Mutations in a nanobody designed against sulfurtransferase TusB

The target is sulfurtransferase TusB from Gammaproteobacteria: MTLHLIQRSPFSNSALKDCLNIIDSQDSILLMEDGVYGLQHSLMQQTKLTAYALQEDMTARGLTSKNSIKEIDYCEFVNLCSQHQHVISWY

The starting nanobody, numbered sequentially along its chain, is: QVQLQESGGGLVQAGGSLRLSCAASGRISSNATLGWFRKAPGKEREFVAAIRLKRDKTYYADSVKGRFAFSRDNAKNTVYLQMNSLKPEDTAVYYCVALGEEKETPRPYLEEIYWGQGTQVTVSS

This is the structural model for those sequences.
């Protein structure tokens, strides 16, 4: 299982779209940095994958999450990274 | 390649203090996460503390908040964990961890997680 970190906005960058084209059904997505703007993008509505968003990056941008995407703090983020076999970053 | 070496563990009485050090060799990205985990017998490894370097912000597990303080010395490529008001429940092997090294790689890229070998902390009642 792989954790995919999306760090660029899907409104200005293809990171999320490129990730979704190759992602495995057992993988997870974490939105962080400008990637948290994915909460407002239809691409995140189309996926049924496990998805997280970093709470502090959402708060910095004035965003709130829908119930289908779990907000996590930085402690949970570090734990999540430690629990996955691979972590892949998308800029 | 990053290698991490912990030191500063030992035996201390409850209420006492210890300072752990973790020396890193190799390049640490300005965007990395540096931190500490601990493993007690019969328990799963648990998060203790970390710093998000890009934001210069530290985070603590609820069980240690207010008692432990994370700090770093960039010139020596070293991070520290000051542990105060120690309790027997803090007894564990403490591991330094690093997520992310400085890379100039095309997107996407694999993040690597590096672990130290651990240092024993024993808190007697």
């Amino acid at each position: 299982m792989t954790l995919h970190l999306i760090q660029r906005s899907p409104f200005s960058n293809s990171a999320l779209k490129d990730c979704l084209n190759i992602i495995d059904s057992q993988d997870s997505i974490l939105l962080m940095e400008d990637g948290v703007y994915g909460l407002q993008h239809s691409l995140m509505q189309q996926t049924k994958l496990t998805a997280y968003a970093l709470q502090e990056d959402m708060t910095a941008r004035g965003l709130t999450s829908k119930n289908s995407i779990k907000e996590i703090d930085y402690c949970e983020f570090v734990n999540l990274c430690s629990q996955h076999q691979h972590v892949i970053s998308w800029y | 390649q990053v290698q991490l070496q912990e030191s500063g563990g030992g035996l201390v009485q409850a209420g006492g203090s210890l300072r752990l050090s973790c020396a890193a060799s190799g390049r640490i990205s300005s965007n990395a996460t540096l931190g500490w985990f601990r493993k007690a017998p019969g328990k799963e490894r648990e998060f203790v503390a970390a710093i998000r370097l890009k934001r210069d912000k530290t985070y603590y597990a609820d069980s240690v908040k207010g008692r432990f303080a994370f700090s770093r010395d960039n010139a020596k490529n070293t991070v520290y964990l000051q542990m105060n008001s120690l309790k027997p429940e803090d007894t564990a092997v403490y591991y330094c961890v690093a997520l992310g090294e400085e890379k100039e790689t095309p997107r996407p890229y694999l993040e690597e997680i590096y672990w130290g070998q651990g240092t024993q902390v024993t808190v007697s009642s």

Nothing here has been tested at the bench, and all structures and effects on binding are computed.

The starting nanobody serves as the template, meaning the best design so far. The first design changes Y to K at position 59, in CDR2, where the tyrosine hydrogen bonds to target E56 and lies against E56 and Y74. For this variant, we would expect binding to be far weaker than the template's. The model cannot place it on the target with confidence, so its contacts are unknown. A lysine might seem to suit a neighboring glutamate, but it probably cannot replace a rigid ring that presents a hydroxyl.

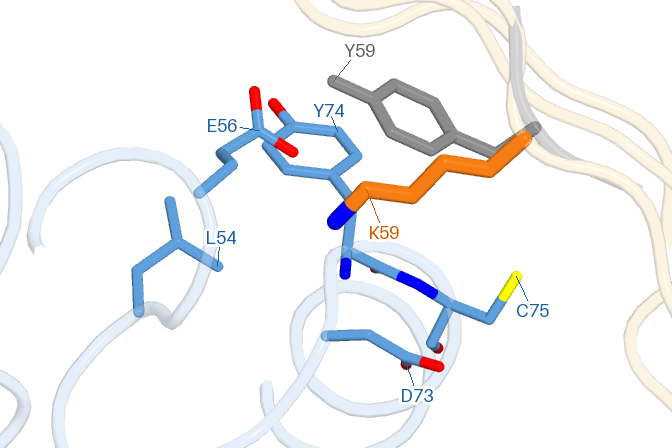
Y to K at position 59, laid onto the template's pose near target E56 and Y74, with the old side chain gray, the new one orange and target residues blue. Dashes in these pictures mark polar contacts in a single prediction; the discussion ignores those that don't recur across predictions.

The second design changes E to L at position 111, in CDR3. The glutamate touches target V87 and S89, and its backbone hydrogen bonds to that of V87. The variant shows improved predicted binding and becomes the template. Leucine keeps the backbone bond and the contact with V87, while binder E101 gains contacts with target S89 and Y91 and binder L99 loses target F77. A nonpolar side chain plausibly suits the valine better than a carboxylate does, and the new E101 contacts may also help.

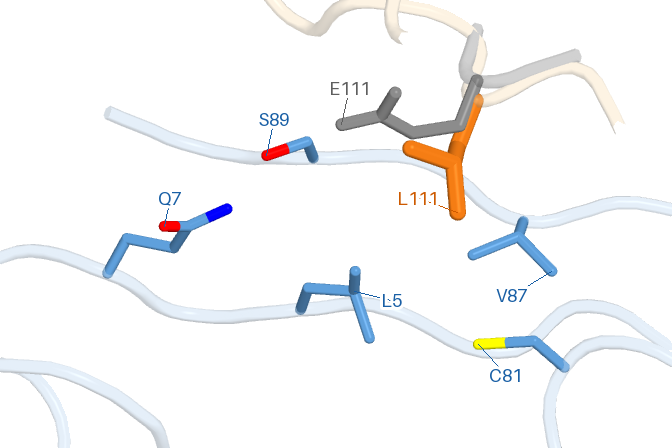
E to L at position 111, with target L5, V87 and S89.

The third design again changes Y to K at position 59, now alongside L111, removing the tyrosine that contacts target E56 and Y74. In the model, this renders the binder far less sticky toward the target. Once more there is no reliable pose, which suggests that the gain in CDR3 cannot offset the loss of this tyrosine.

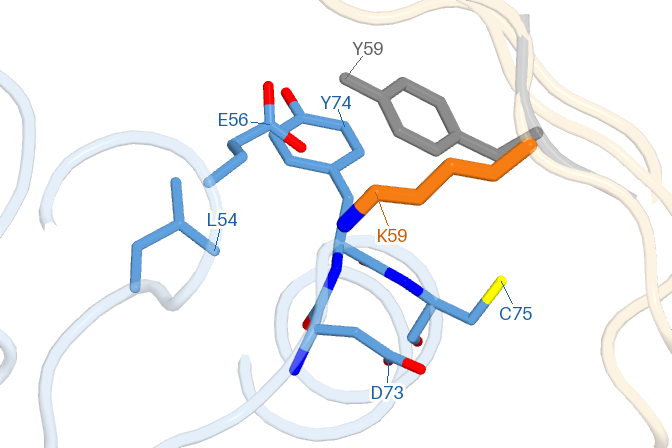
Y to K at position 59, laid onto the template's pose near target E56, Y74 and C75.

The fourth design changes L to P at position 110, a CDR3 residue that only grazes target V87 in the template. For binding, the mutation is predicted to be inconsequential, and it is not kept. Proline brushes target V87 and I88, and binder R107 picks up a contact with target A15. The side chain here seems to contribute little, and the loop appears to tolerate a constrained backbone.

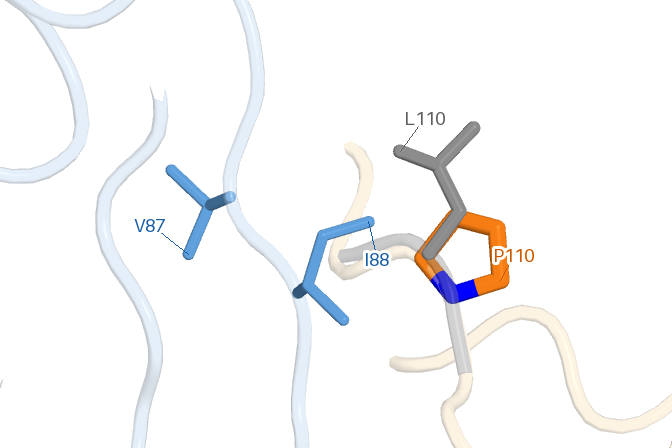
L to P at position 110, with target V87 and I88.

The fifth design changes R to L at position 52, in CDR2. The arginine forms salt bridges with target E33, E56 and D57 and rests against Y74. We would expect this variant to bind more weakly than the template, which stays in place. Leucine retains only the contact with Y74. Binder R55 and K57 form new salt bridges to the acidic patch, but these apparently do not make up for a positive charge at its center.

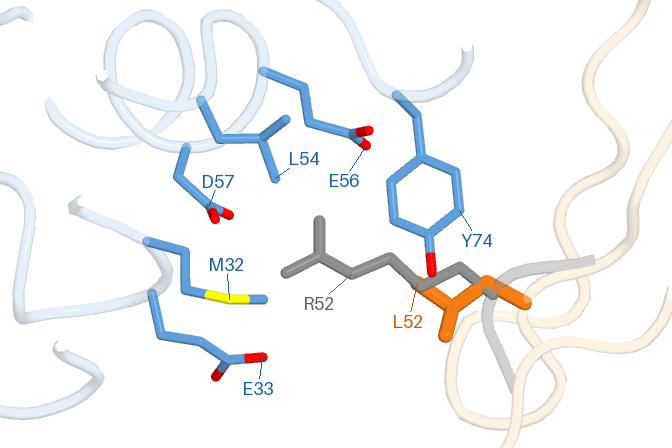
R to L at position 52, with target E33, E56, D57 and Y74.

The sixth design changes Y to F at position 59, removing just the hydroxyl from the residue that contacts target E56 and Y74. The variant shows greatly reduced predicted binding and is set aside. The ring still lies against both residues, and binder R55 gains a salt bridge with target D57, but the hydrogen bond from position 59 to E56 is gone. Together with the lysine variants, this suggests that neither a ring alone nor a flexible hydrogen bond donor is enough.

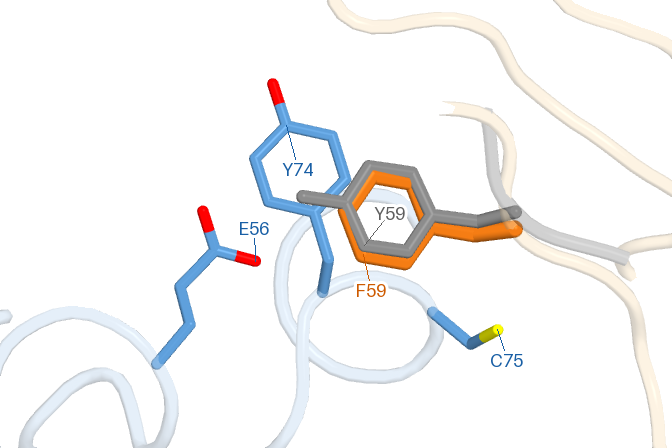
Y to F at position 59, with target E56, Y74 and C75.

The seventh design changes R to Y at position 55, in CDR2. The arginine forms a salt bridge with target E33 and also sits near the like charge of target R61. In the model, the mutation makes the binder stickier, and this design becomes the template. Tyrosine hydrogen bonds to E33 and lies against it, while binder K54 loses its packing against that residue. The likely advantage is that a neutral side chain engages the glutamate without being repelled by R61.

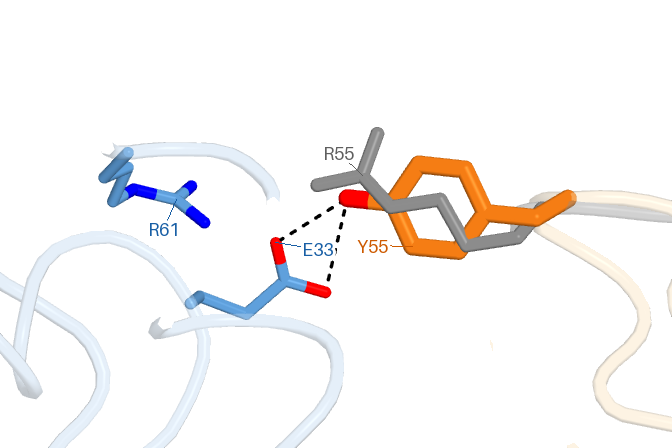
R to Y at position 55, with target E33 and R61.

The eighth design changes I to M at position 113, in CDR3, where the isoleucine touches target C81 and S82. The predicted effect on binding is negligible, and the template stands. Methionine keeps only the S82 contact, while binder L99 regains target F77 and binder E101 packs less against target S89. Another sizable nonpolar residue seems to serve about as well.

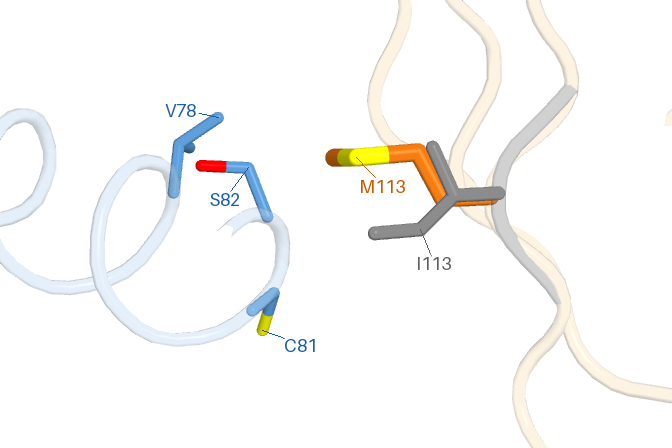
I to M at position 113, with target V78, C81 and S82.

The ninth design changes P to G at position 108, a CDR3 residue that rests on target I88 and W90. We would expect binding on par with the template's, so the proline stays. Glycine barely reaches target I88, S89 and W90, and binder E101 loses its hydrogen bonds to target Q7 and S89. The contacts do not explain why these losses cost so little.

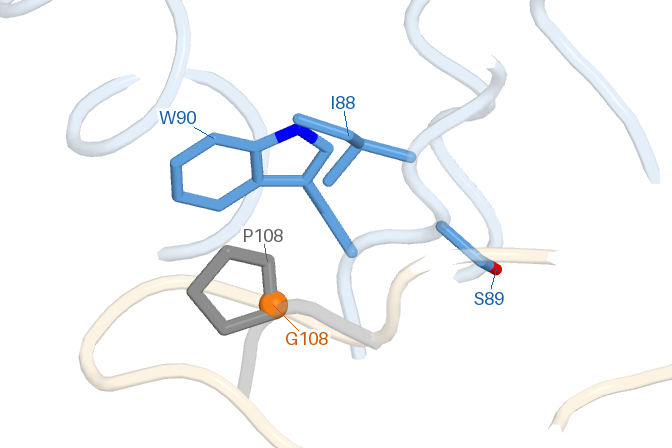
P to G at position 108, with target I88, S89 and W90.

The tenth design changes I to A at position 113, shortening the side chain that meets target C81 and S82. The variant shows reduced predicted binding and is not carried forward. Alanine makes no lasting contact with the target. Since methionine is tolerated, the position probably needs enough bulk to reach the target helix, with exact shape mattering less.

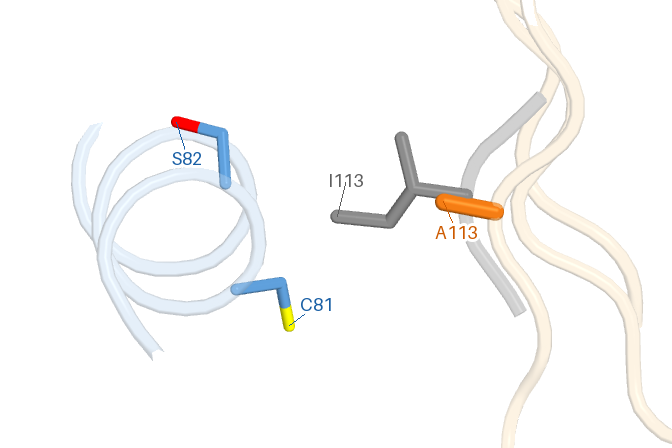
I to A at position 113, with target C81 and S82.

The eleventh design changes Y to W at position 55, where the tyrosine hydrogen bonds to target E33 and lies against it. In the model, this leaves the binder much less sticky, and the tyrosine is retained. Tryptophan has no stable target contact. Binder R52 also loses its salt bridges to target E33 and D57, and binder K54 loses its own to E33, despite some new packing outside CDR2. The larger ring, lacking a hydroxyl, probably fits poorly and unsettles the neighboring charge pairs.

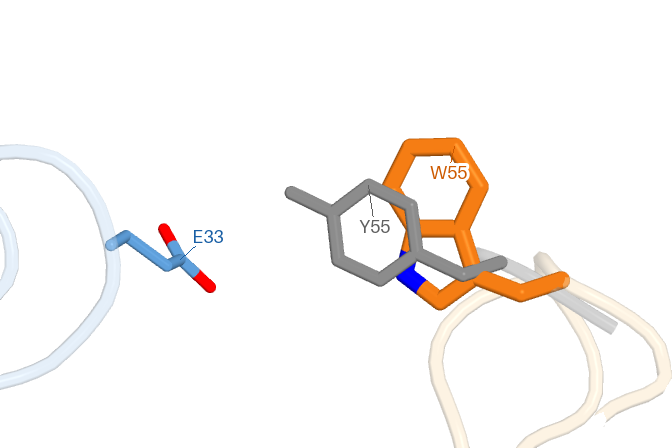
Y to W at position 55, with target E33.

The twelfth design changes L to V at position 99, in CDR3, where the leucine touches target C81. The mutation is predicted to harm binding and is dropped. Valine holds no steady contact with the target, probably because it is too short to reach the cysteine.

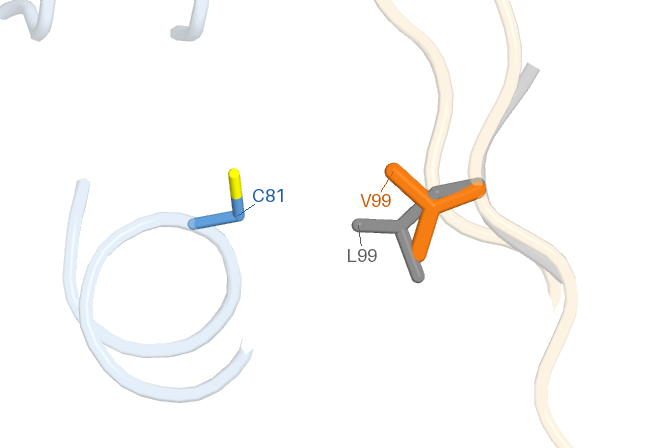
L to V at position 99, with target C81.

The thirteenth design changes L to M at position 111, whose leucine contacts target V87 through both side chain and backbone. We would expect binding similar to the template's, and leucine remains. Methionine preserves both interactions and also reaches target L5, while binder E101 loses its contacts with target Y91 and its packing against S89. These changes may offset each other, and both nonpolar residues appear to suit the site.

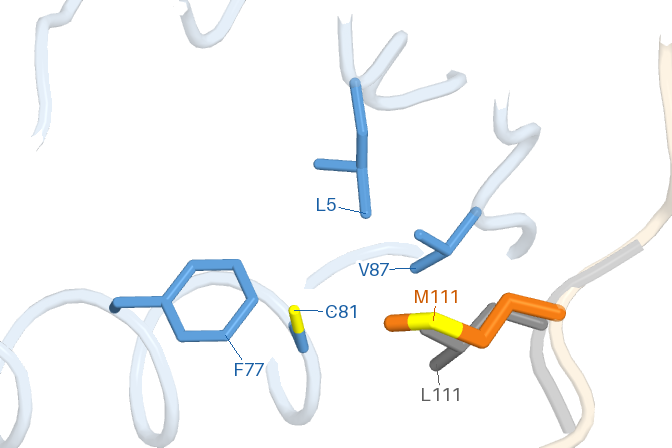
L to M at position 111, with target L5, C81 and V87.

The fourteenth design changes E to K at position 112, a CDR3 residue with no persistent target contact. The variant shows improved predicted binding and becomes the template. Lysine makes no steady contact either. Elsewhere, binder N31 gains a hydrogen bond to target Y91, and binder R107 loses its polar interactions with target N13, S14 and D18. These contacts do not account for the gain. An effect on loop shape, or a longer-range attraction to the target's acidic residues, is possible but unproven.

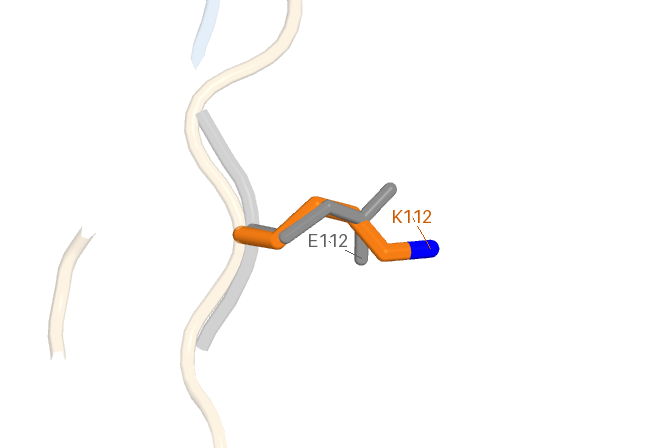
E to K at position 112, with no target residue close enough to be drawn.

The fifteenth design changes E to K at position 101, in CDR3. The glutamate hydrogen bonds to target Q7, S89 and Y91 and lies against the latter two. In the model, this charge reversal makes the binder far less sticky, and it is not adopted. Lysine finds no stable partner on the target, binder N31 loses its bond to Y91, and binder Y55 loses hold of target E33. Other designs shed some E101 contacts at little cost, so the penalty may come from losing them all and disturbing the other loops.

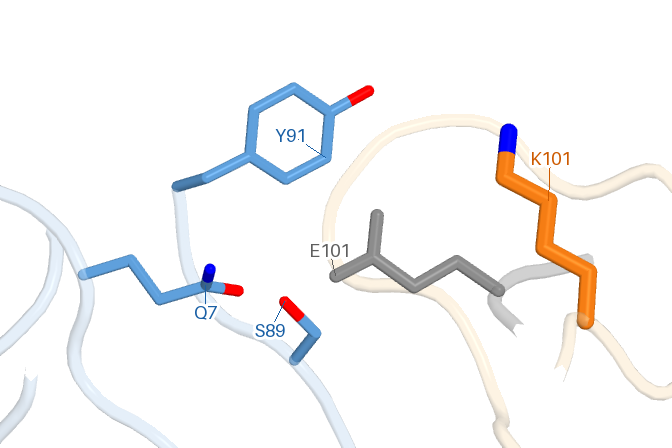
E to K at position 101, with target Q7, S89 and Y91.

The sixteenth design changes L to I at position 99, reshaping the side chain that touches target C81. The mutation is predicted to make little difference to binding, and the template is unchanged. Isoleucine only skims target V78 and C81, and binder I113 loses its contact with target S82. Compared with valine, its extra carbon may preserve just enough bulk.

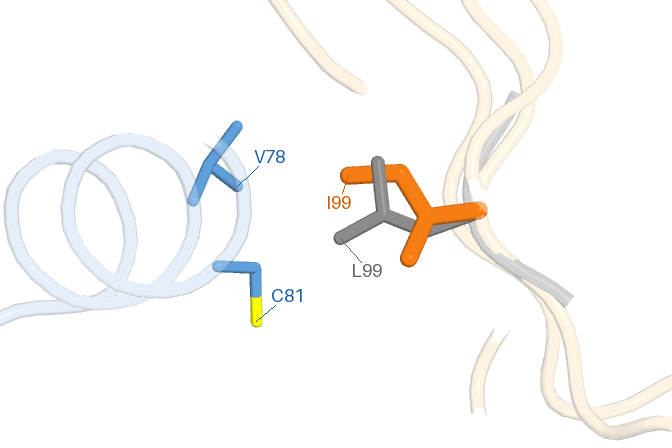
L to I at position 99, with target V78 and C81.

The seventeenth design changes K to P at position 57, a CDR2 residue that lightly touches target E56. We would expect weaker binding than the template's, so the lysine stays. Proline makes no lasting target contact. Binder R52 loses its salt bridge to target D57, binder K54 loses its bridge to target E33, and binder N31 loses its bond to target Y91. Proline may distort the loop, although removing a positive charge near the acidic patch could also contribute.

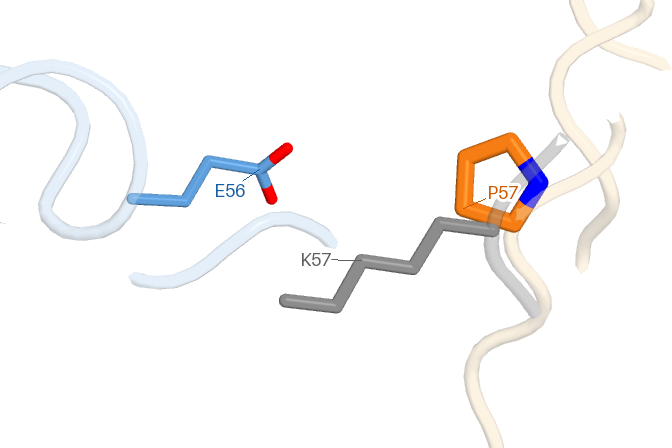
K to P at position 57, with target E56.

The best design overall is the fourteenth, which carries R to Y at position 55, E to L at position 111 and E to K at position 112. It is predicted to bind far better than the starting nanobody, with a confidently modelled interface.

Its sequence is: QVQLQESGGGLVQAGGSLRLSCAASGRISSNATLGWFRKAPGKEREFVAAIRLKYDKTYYADSVKGRFAFSRDNAKNTVYLQMNSLKPEDTAVYYCVALGEEKETPRPYLLKIYWGQGTQVTVSS

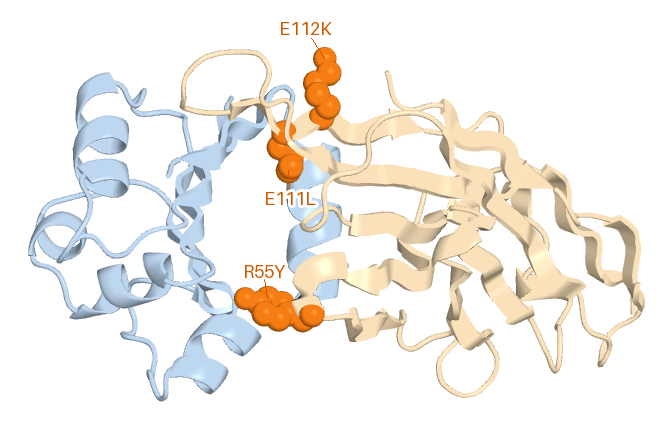
The final complex, with the target pale blue, the binder pale orange and the side chains that differ from the start as orange spheres.

For this target, the predictions favor a CDR2 that meets the acidic patch of E33, E56 and D57 with an arginine at position 52 and tyrosines at positions 55 and 59. Y59 appears to need its hydroxyl, and Y55 reaches target E33 without placing a positive charge beside target R61. In CDR3, they favor glutamate at position 101 facing target Q7, S89 and Y91, leucine or methionine at position 111 against target V87, and nonpolar residues near target C81 and S82: leucine or isoleucine at position 99 and isoleucine or methionine at position 113. Lysine is preferred to glutamate at position 112 for unclear reasons, while positions 108 and 110 tolerate the substitutions tried. The backbones of binder residues 109 and 111 pair with the target strand at S89 and V87, and binder T33, F37 and F47 cover the helix from Y74 to S82, though these contacts are not directly tested.

The predictions disfavor lysine or phenylalanine at binder position 59, leucine at 52, tryptophan at 55, proline at 57, lysine at 101, and shorter side chains at 99 and 113.